# Reading a minibinder's interface with a DksA/TraR zinc finger protein

The target is a DksA/TraR C4-type zinc finger domain-containing protein from Chloroflexota, or possibly one domain of it: MLTREQIIAREQQKLLDERERLNGALERLREALKVEVDVDAEEGDPDLVEREKNMALVNQLERKHEAVQAALRAIEKGKYGICERCGQEINPERLEVRPDATLCVRCQMEVEKFIKRGVLPRAQPERF

The starting binder is an 80-residue helical miniprotein: SLNYIEEILAYELLIKIYDYFEIHGKMKEEDKKNLEYFVEETDSEELRNILLDLLVIFEKGSKDEKIKKRMRELIEILRQ

Modelled complex:
């Protein structure tokens, strides 16, 4: 049976590995975004579409990177595994699956409800 | 590897599905469509098999605990 310190060290290692992967992915995407697109490009031009896709990916990965950094800071402050919203312990199974979790699942869903404001549900099929 | 951006995106999708399932006991239709699109578009046979495994266990109507256990296993595989 793992001690509390051993569990935290395991999750910290996952977070460090994830941060390294995210840094590599962001570096590649940002390098790809340095390629200029012809100002005369029409809507639907493959190069413009690819640029827009890469910009969306950067935004998504930057949010993930910030979540990982926040979890690492929580470890440094001795607060890892405590829900930032309700103050209860986060289920260890949730941390095992999502090491960057800073909210329990209930609070996570409540925050997501506040963010939804009639945004259209149409996902763009090219968002990868 | 060249596909790890895809792996990150798949991992985030699976986490989103896992969280929603934990509360509601089902998969959002939007997430199912995104998963199916991912299966069709990926060039990675390994990733395709992981995502298909998830789709199959949901379609077979397995018990919730079996579905959760399988999702945890698949998420761990994606993390490596």
């Amino acid at each position: 049976m793992l001690t509390r310190e051993q569990i935290i060290a395991r999750e910290q290692q996952k977070l460090l590995d994830e941060r390294e992967r995210l840094n590599g992915a962001l570096e590649r995407l940002r390098e790809a975004l340095k390629v200029e697109v012809d100002v005369d490009a029409e809507e639907g031009d493959p190069d413009l579409v690819e640029r827009e896709k890469n910009m969306a990916l950067v935004n998504q990965l930057e949010r993930k990177h910030e979540a990982v950094q926040a979890a690492l800071r929580a470890i440094e402050k001795g607060k890892y595994g405590i829900c930032e919203r309700c103050g209860q312990e986060i289920n260890p199974e949730r941390l095992e699956v999502r090491p960057d979790a800073t909210l329990c699942v209930r609070c996570q869903m409540e925050v997501e409800k506040f963010i939804k404001r009639g945004v259209l549900p149409r996902a763009q099929p090219e968002r990868f | 590897s060249l596909n790890y951006i895809e792996e990150i995106l798949a991992y985030e999708l699976l986490i989103k599905i896992y969280d929603y399932f934990e509360i509601h006991g089902k998969m959002k239709e939007e997430d199912k469509k995104n998963l199916e699109y991912f299966v069709e578009e990926t060039d990675s046979e390994e990733l395709r098999n992981i995502l298909l495994d998830l789709l199959v266990i949901f379609e077979k109507g397995s018990k919730d605990e079996k579905i959760k256990k399988r999702m945890r296993e698949l998420i761990e595989i994606l993390r490596q």

At one end of the site, the target offers Arg21, Ala25, Leu29, Leu57 and Lys64. At the other, its Val97, Val105 and Met109 lie among the charges of Glu93, Arg94, Glu96 and Arg98. The binder meets them mainly with helices 1 and 4.

All structures and binding effects here are inferred by computation, not measured. Each candidate edits the running best, initially the starting design. Residues belong to the binder unless assigned to the target.

## The contact face of helix 1

After editing glutamate 7 to glycine and aspartate 19 to arginine, does the binder hold the target more or less avidly?

Result: Far less avidly, the prediction suggests. Glu7 originally forms a salt bridge with target Arg21, and Asp19 with target Arg94 and Arg98. The candidate has no reliable placement. Arg19 may repel those arginines, and flexible glycine may weaken the helix.

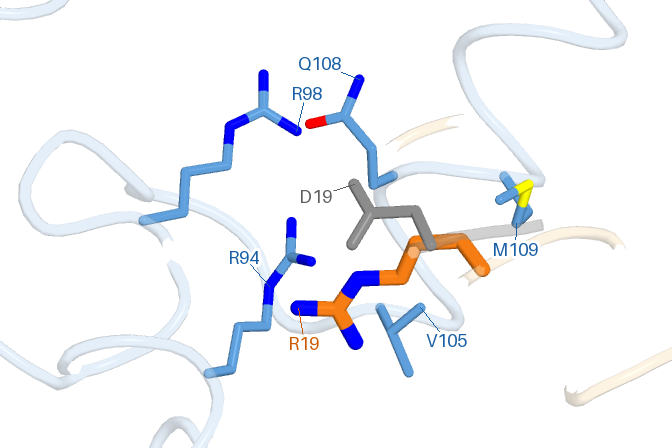
Aspartate 19 to arginine, overlaid on the earlier pose, with the old side chain gray, the new one orange, and target residues including Arg94 and Arg98 blue. These views use one predicted model apiece and draw its polar contacts as dashes; only those that persist from model to model count as bonds in the text.

Does the binder bind better with tyrosine 11 to valine, isoleucine 15 to glutamate and isoleucine 23 to glutamine?

Result: No, predicted binding is about the same, and the starting design stays. These positions give up contacts with target Val97, Arg98 and Val105. In a different pose, Val11 and Glu15 meet target Met109 and Lys113, with a salt bridge from Glu15 to that lysine perhaps compensating.

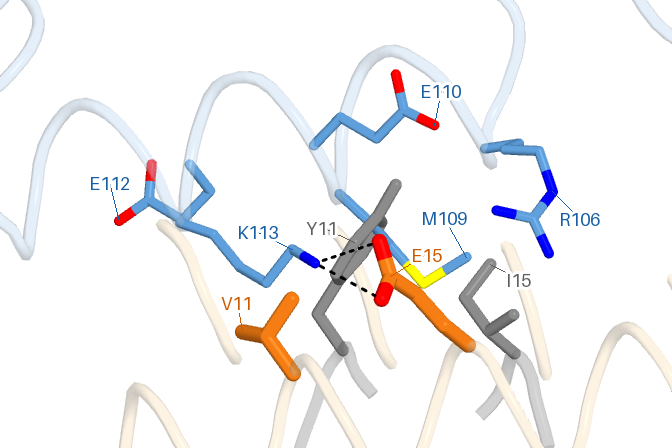
Isoleucine 15 to glutamate and tyrosine 11 to valine near target Met109 and Lys113, with the old binder overlaid on the new pose.

In your view, do isoleucine 23 to glutamine and aspartate 64 to proline make the binder stick better?

Result: Yes, predicted binding improves, and this becomes the running best. Position 23 moves from target Val105 to Met109, while Glu22 gains a salt bridge with target Arg94. Position 64 has no lasting target contact before or after, though proline might steady the start of helix 4. Neither edit can take sole credit.

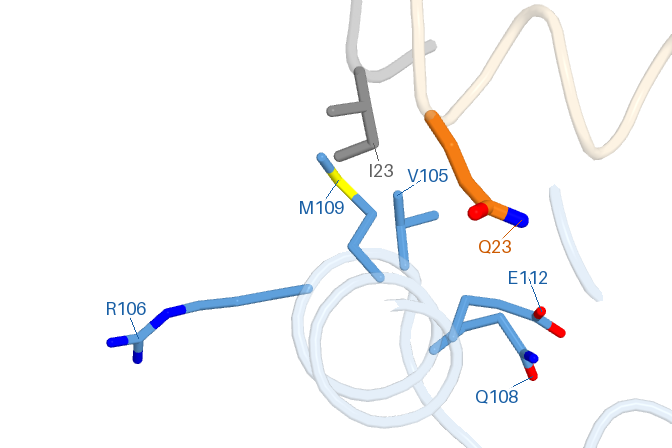
Isoleucine 23 to glutamine beside target Val105 and Met109.

Is the leucine 9 to alanine candidate worth synthesizing for tighter binding?

Result: Likely so, as the predicted gain is large, making it the running best. Leu9 rests against target Leu57, which Ala9 only grazes. Meanwhile Ile8 gains contact with target Ala25, and Glu12 with target Leu61. The smaller side chain may let helix 1 seat more snugly.

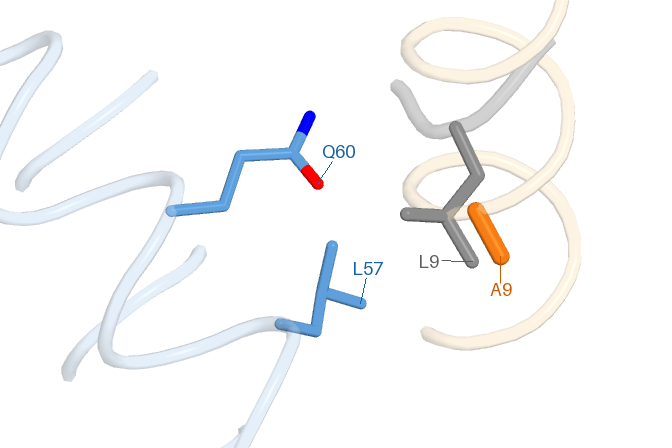
Leucine 9 to alanine beside target Leu57 and Gln60.

## The charged contacts and the helices behind them

What verdict describes the binding effect of aspartate 31 to tyrosine with leucine 35 to isoleucine?

Result: Decline, predicted to be large. Neither original helix 2 residue holds the target, and the candidate cannot be placed reliably, so contacts do not explain the loss.

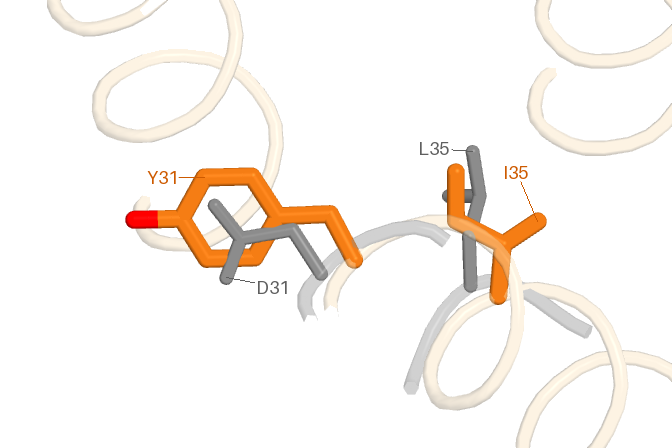
Aspartate 31 to tyrosine and leucine 35 to isoleucine, overlaid on the earlier pose, with no target residue nearby.

Is binding more or less avid after aspartate 19 to glutamine and arginine 72 to tyrosine?

Result: Much less avid, as modelled. Asp19 pairs with target Arg94 and Arg98, while Arg72 on helix 4 pairs with target Glu93 and Glu96. No dependable pose emerges for the candidate, plausibly because neutral replacements remove both sets of salt bridges.

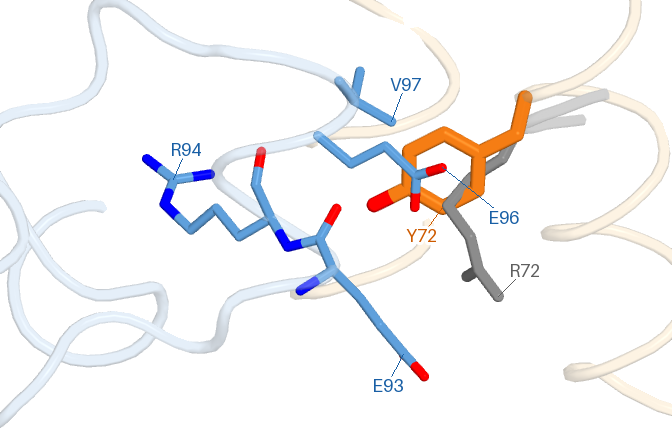
Arginine 72 to tyrosine, overlaid on the earlier pose near target Glu93, Glu96 and Val97.

Does asparagine 49 to glutamate give better binding?

Result: No, it is predicted to be worse. This helix 3 position makes no lasting target contact in either form, leaving the cause unclear.

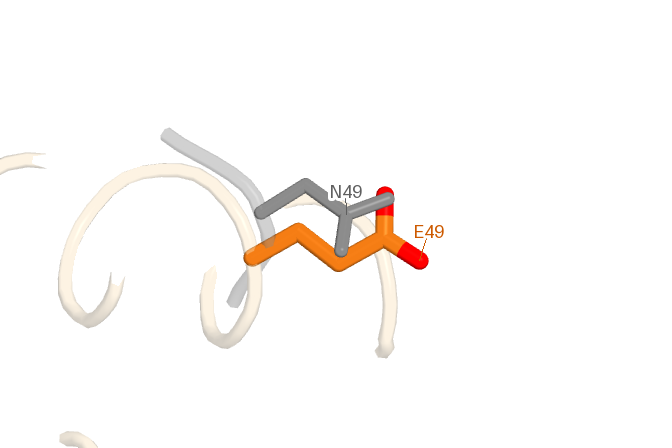
Asparagine 49 to glutamate, with no target residue nearby.

Would you expect glutamate 12 to aspartate, arginine 72 to lysine and arginine 79 to methionine to improve the grip?

Result: No, computed binding is far worse. In a shifted pose, Asp12 still reaches target Gln60 and Lys64 but lacks Glu12's packing against target Leu57 and Leu61. Lys72 keeps the bridge to target Glu93 but not Glu96. Met79 loses arginine's hydrogen bonds to the target backbone at Glu96 and Val97. Reach and hydrogen bonding probably matter alongside charge.

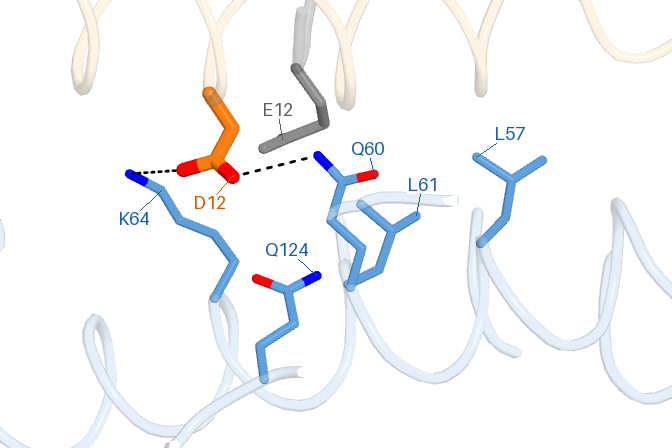
Glutamate 12 to aspartate among target Leu57, Gln60, Leu61 and Lys64.

For tighter binding, is it worth making tyrosine 11 to glutamine, isoleucine 15 to leucine and glutamine 23 to isoleucine?

Result: No, expected binding falls sharply. Leu15 still meets target Val97 and Arg98, and Ile23 touches target Val105 as well as Met109. However, Gln11 loses tyrosine's light contacts, the pose shifts, and Ile8 leaves target Ala25. Any of these edits could contribute.

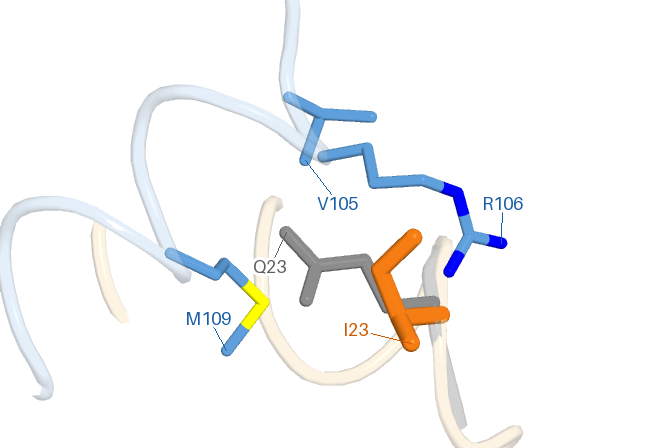
Glutamine 23 to isoleucine near target Val105 and Met109, with the old binder overlaid on the new pose.

What follows for binding from lysine 63 to aspartate?

Result: Decline, by prediction. Neither version of this loop residue engages the target, and Arg72's added packing against target Glu96 does not explain a loss.

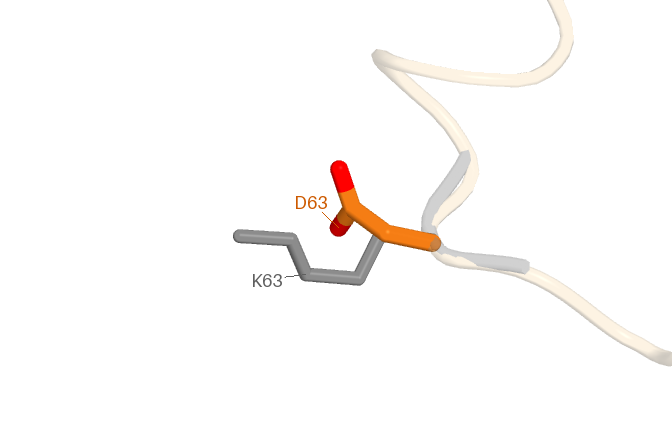
Lysine 63 to aspartate, with no target residue nearby.

## The ends of helix 1 and the supporting helices

After tyrosine 4 to aspartate and glutamate 22 to methionine, is the target held more or less avidly?

Result: Far less avidly, by computation. Asp4, in the opening loop, loses the ring's contacts with target Ala25 and Arg28. Met22 only brushes target Arg94, giving up Glu22's salt bridge there and its contact with target Val105. The pose shifts, and either loss may matter.

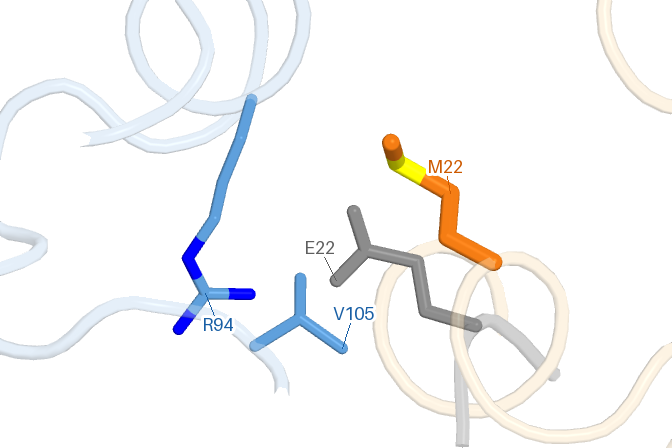
Glutamate 22 to methionine beside target Arg94 and Val105.

Does the binder do better with glutamine 23 to lysine and asparagine 49 to glutamate?

Result: No, predicted binding is far worse. Lys23 keeps contact with target Met109 and even adds a salt bridge to target Glu112, so the contacts do not explain this. Glu49, still off the interface, is unfavorable alone and may share the blame.

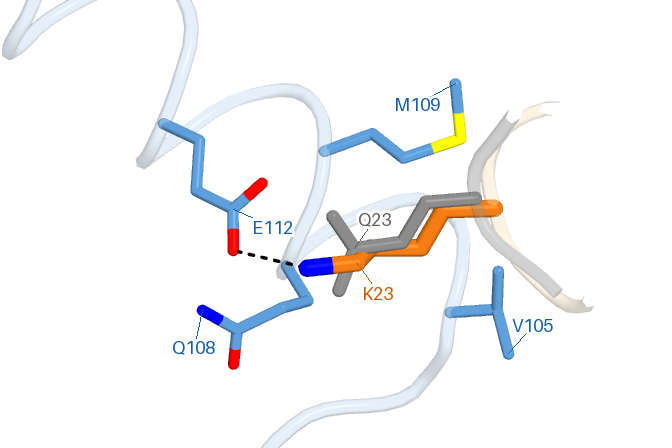
Glutamine 23 to lysine beside target Met109 and Glu112.

Would you say glutamate 59 to aspartate makes the binder stick better?

Result: No, modelled binding stays roughly level, and the edit is not kept. It preserves the charge at a helix 3 position that engages the target in neither form.

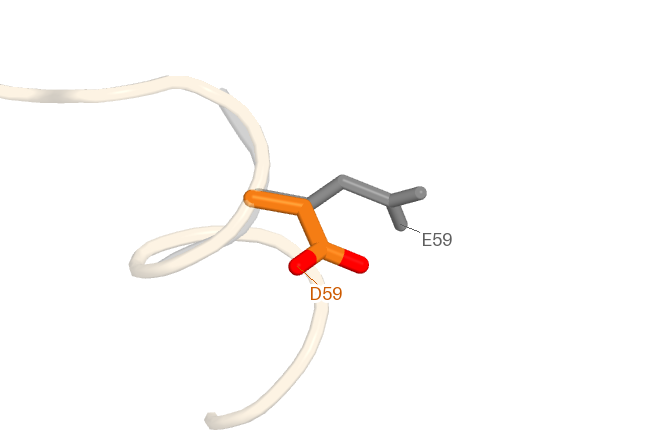
Glutamate 59 to aspartate, with no target residue nearby.

Does aspartate 19 to glutamine with arginine 79 to leucine merit synthesis as a tighter binder?

Result: No, it is expected to bind far worse. No trustworthy pose emerges. Glutamine lacks Asp19's charge for target Arg94 and Arg98, and leucine's side chain cannot replace Arg79's hydrogen bonds to the target backbone.

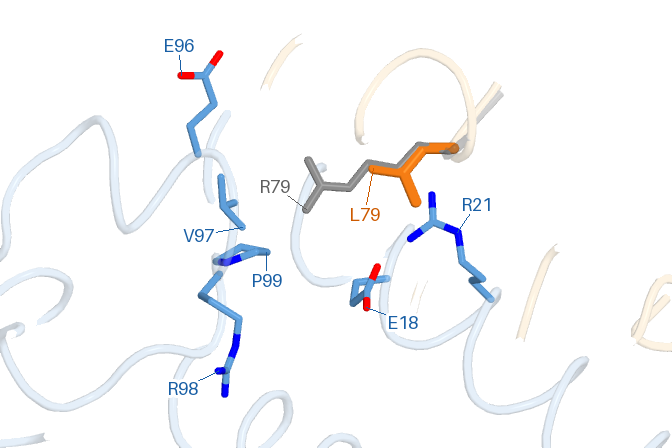
Arginine 79 to leucine, overlaid on the earlier pose near target Glu96 and Val97.

## The aromatic residues and their surroundings

Which word sums up the binding effect of tyrosine 11 to leucine?

Result: Decline, and a steep one in the prediction. Tyr11 only skims target Glu18, Arg21 and Lys64, and Leu11 holds none of them. Tyr4 also leaves target Arg28, and Ile8 leaves target Ala25, suggesting that Tyr11 helps position this end of the helix.

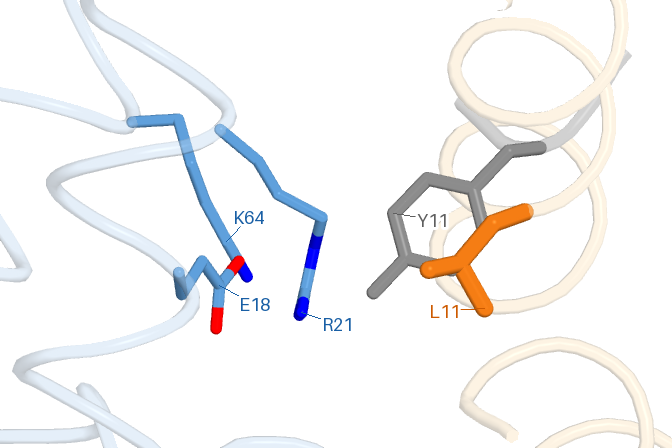
Tyrosine 11 to leucine near target Glu18, Arg21 and Lys64.

With tyrosine 4 to serine, leucine 35 to isoleucine and lysine 63 to aspartate, is binding more or less avid?

Result: More avid, the prediction suggests, and all three edits join the running best. Ser4 gives up contacts with target Ala25 and Arg28, while positions 35 and 63 remain off the interface. Contacts do not explain the gain, and Asp63 alone is unfavorable, so credit stays with the combination.

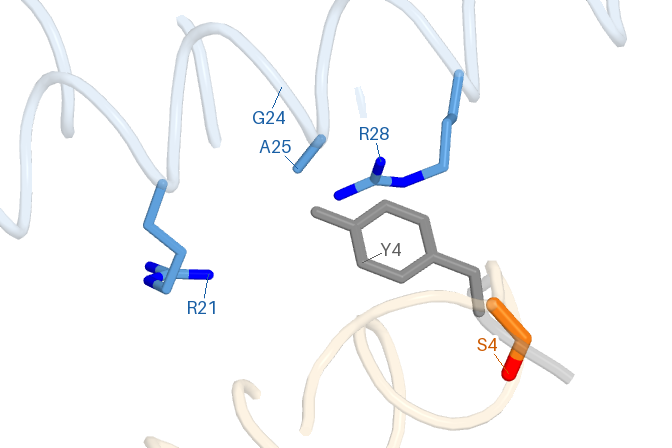
Tyrosine 4 to serine near target Ala25 and Arg28.

Is binding better with tyrosine 18 to arginine, glutamate 22 to aspartate and glutamine 23 to arginine?

Result: No, it is computed to be far worse. Tyr18 covers target Val97, Glu22 meets target Arg94 and Val105, and Gln23 touches target Met109. The candidate finds no convincing placement, perhaps because it shortens an acid and adds positive charge near the target's arginines.

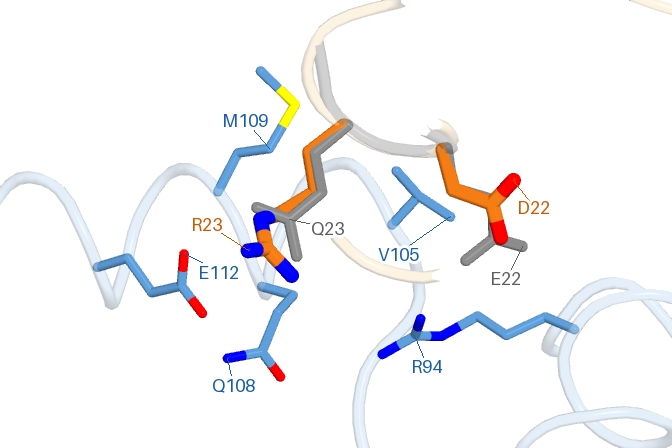
Glutamine 23 to arginine and glutamate 22 to aspartate, overlaid on the earlier pose near target Arg94, Val105 and Met109.

## Helix 2 and the target's leucine patch

What is your view: does aspartate 31 to tyrosine alone help the binder stick?

Result: No, predicted binding worsens. Neither residue has a lasting target contact, so the interface offers no explanation. Aspartate may help the binder's own fold.

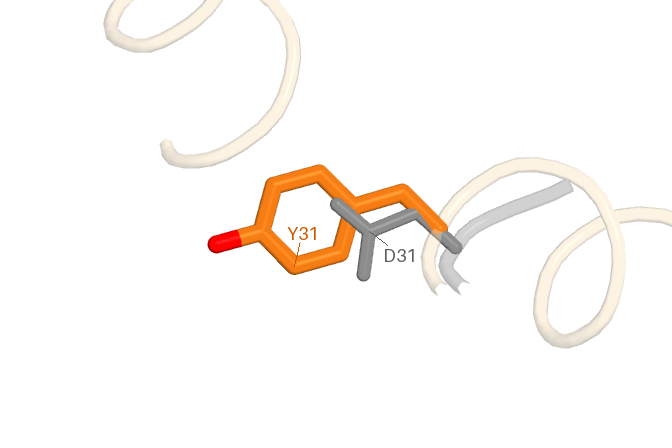
Aspartate 31 to tyrosine, with no target residue nearby.

Is isoleucine 5 to tyrosine with alanine 9 to methionine worth making for a tighter hold?

Result: No, it is predicted to bind far worse. Position 5 moves from target Leu29 to Leu57, and position 9 grazes target Phe128 instead of Leu57. Ile8 loses target Ala25, and Glu12 loses its packing with target Leu57 and hydrogen bond to target Gln60. Added bulk may unseat the helix, consistent with alanine outperforming leucine at position 9.

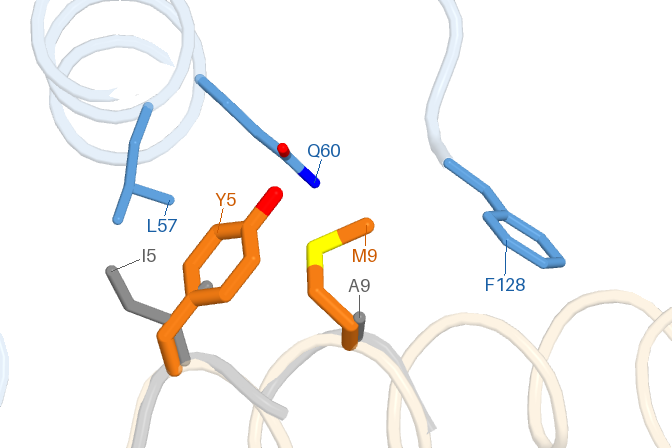
Isoleucine 5 to tyrosine and alanine 9 to methionine near target Leu57, Gln60 and Phe128, with the old binder overlaid on the new pose.

## The whole interface

The best design carries tyrosine 4 to serine, leucine 9 to alanine, isoleucine 23 to glutamine, leucine 35 to isoleucine, lysine 63 to aspartate and aspartate 64 to proline. Its interface is modelled with confidence, and its predicted binding is far better than the starting design's.

Its sequence is: SLNSIEEIAAYELLIKIYDYFEQHGKMKEEDKKNIEYFVEETDSEELRNILLDLLVIFEKGSDPEKIKKRMRELIEILRQ

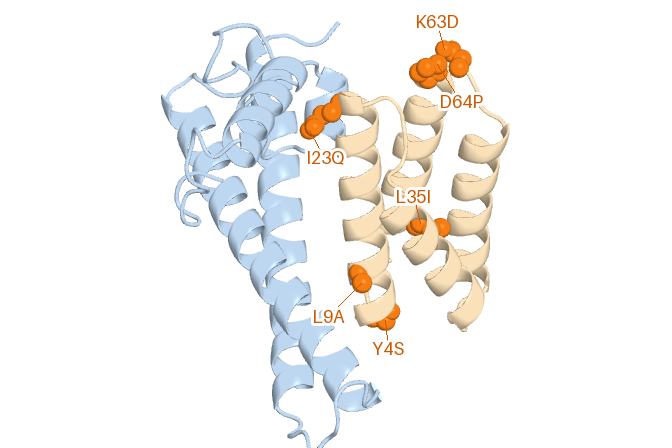
The final complex, with the target pale blue, the binder pale orange and side chains that differ from the start as orange spheres.

The predictions favor complementary charges around a hydrophobic patch. Ile15, Tyr18 and Ile75 cover target Val97. Acids at 19 and 22 meet target Arg94, with Asp19 also reaching target Arg98. Arg72 pairs with target Glu93 and Glu96, and Arg79 hydrogen bonds to the target backbone. Support for these roles comes from contacts and combined edits, so their individual weights are uncertain.

Along helix 1, single edits favor small alanine at 9 and tyrosine at 11. The preferred model also has isoleucines at 5 and 8 against target Leu29 and Ala25, a long acid at 12 reaching target Arg21, Gln60 and Lys64, and neutral glutamine at 23 against target Met109.

The predictions discourage bulk at 9, positive charge around 18 to 23, and removing or shortening the interface's charged side chains. They also disfavor Tyr31 and Glu49, so even positions away from the target are not free to vary.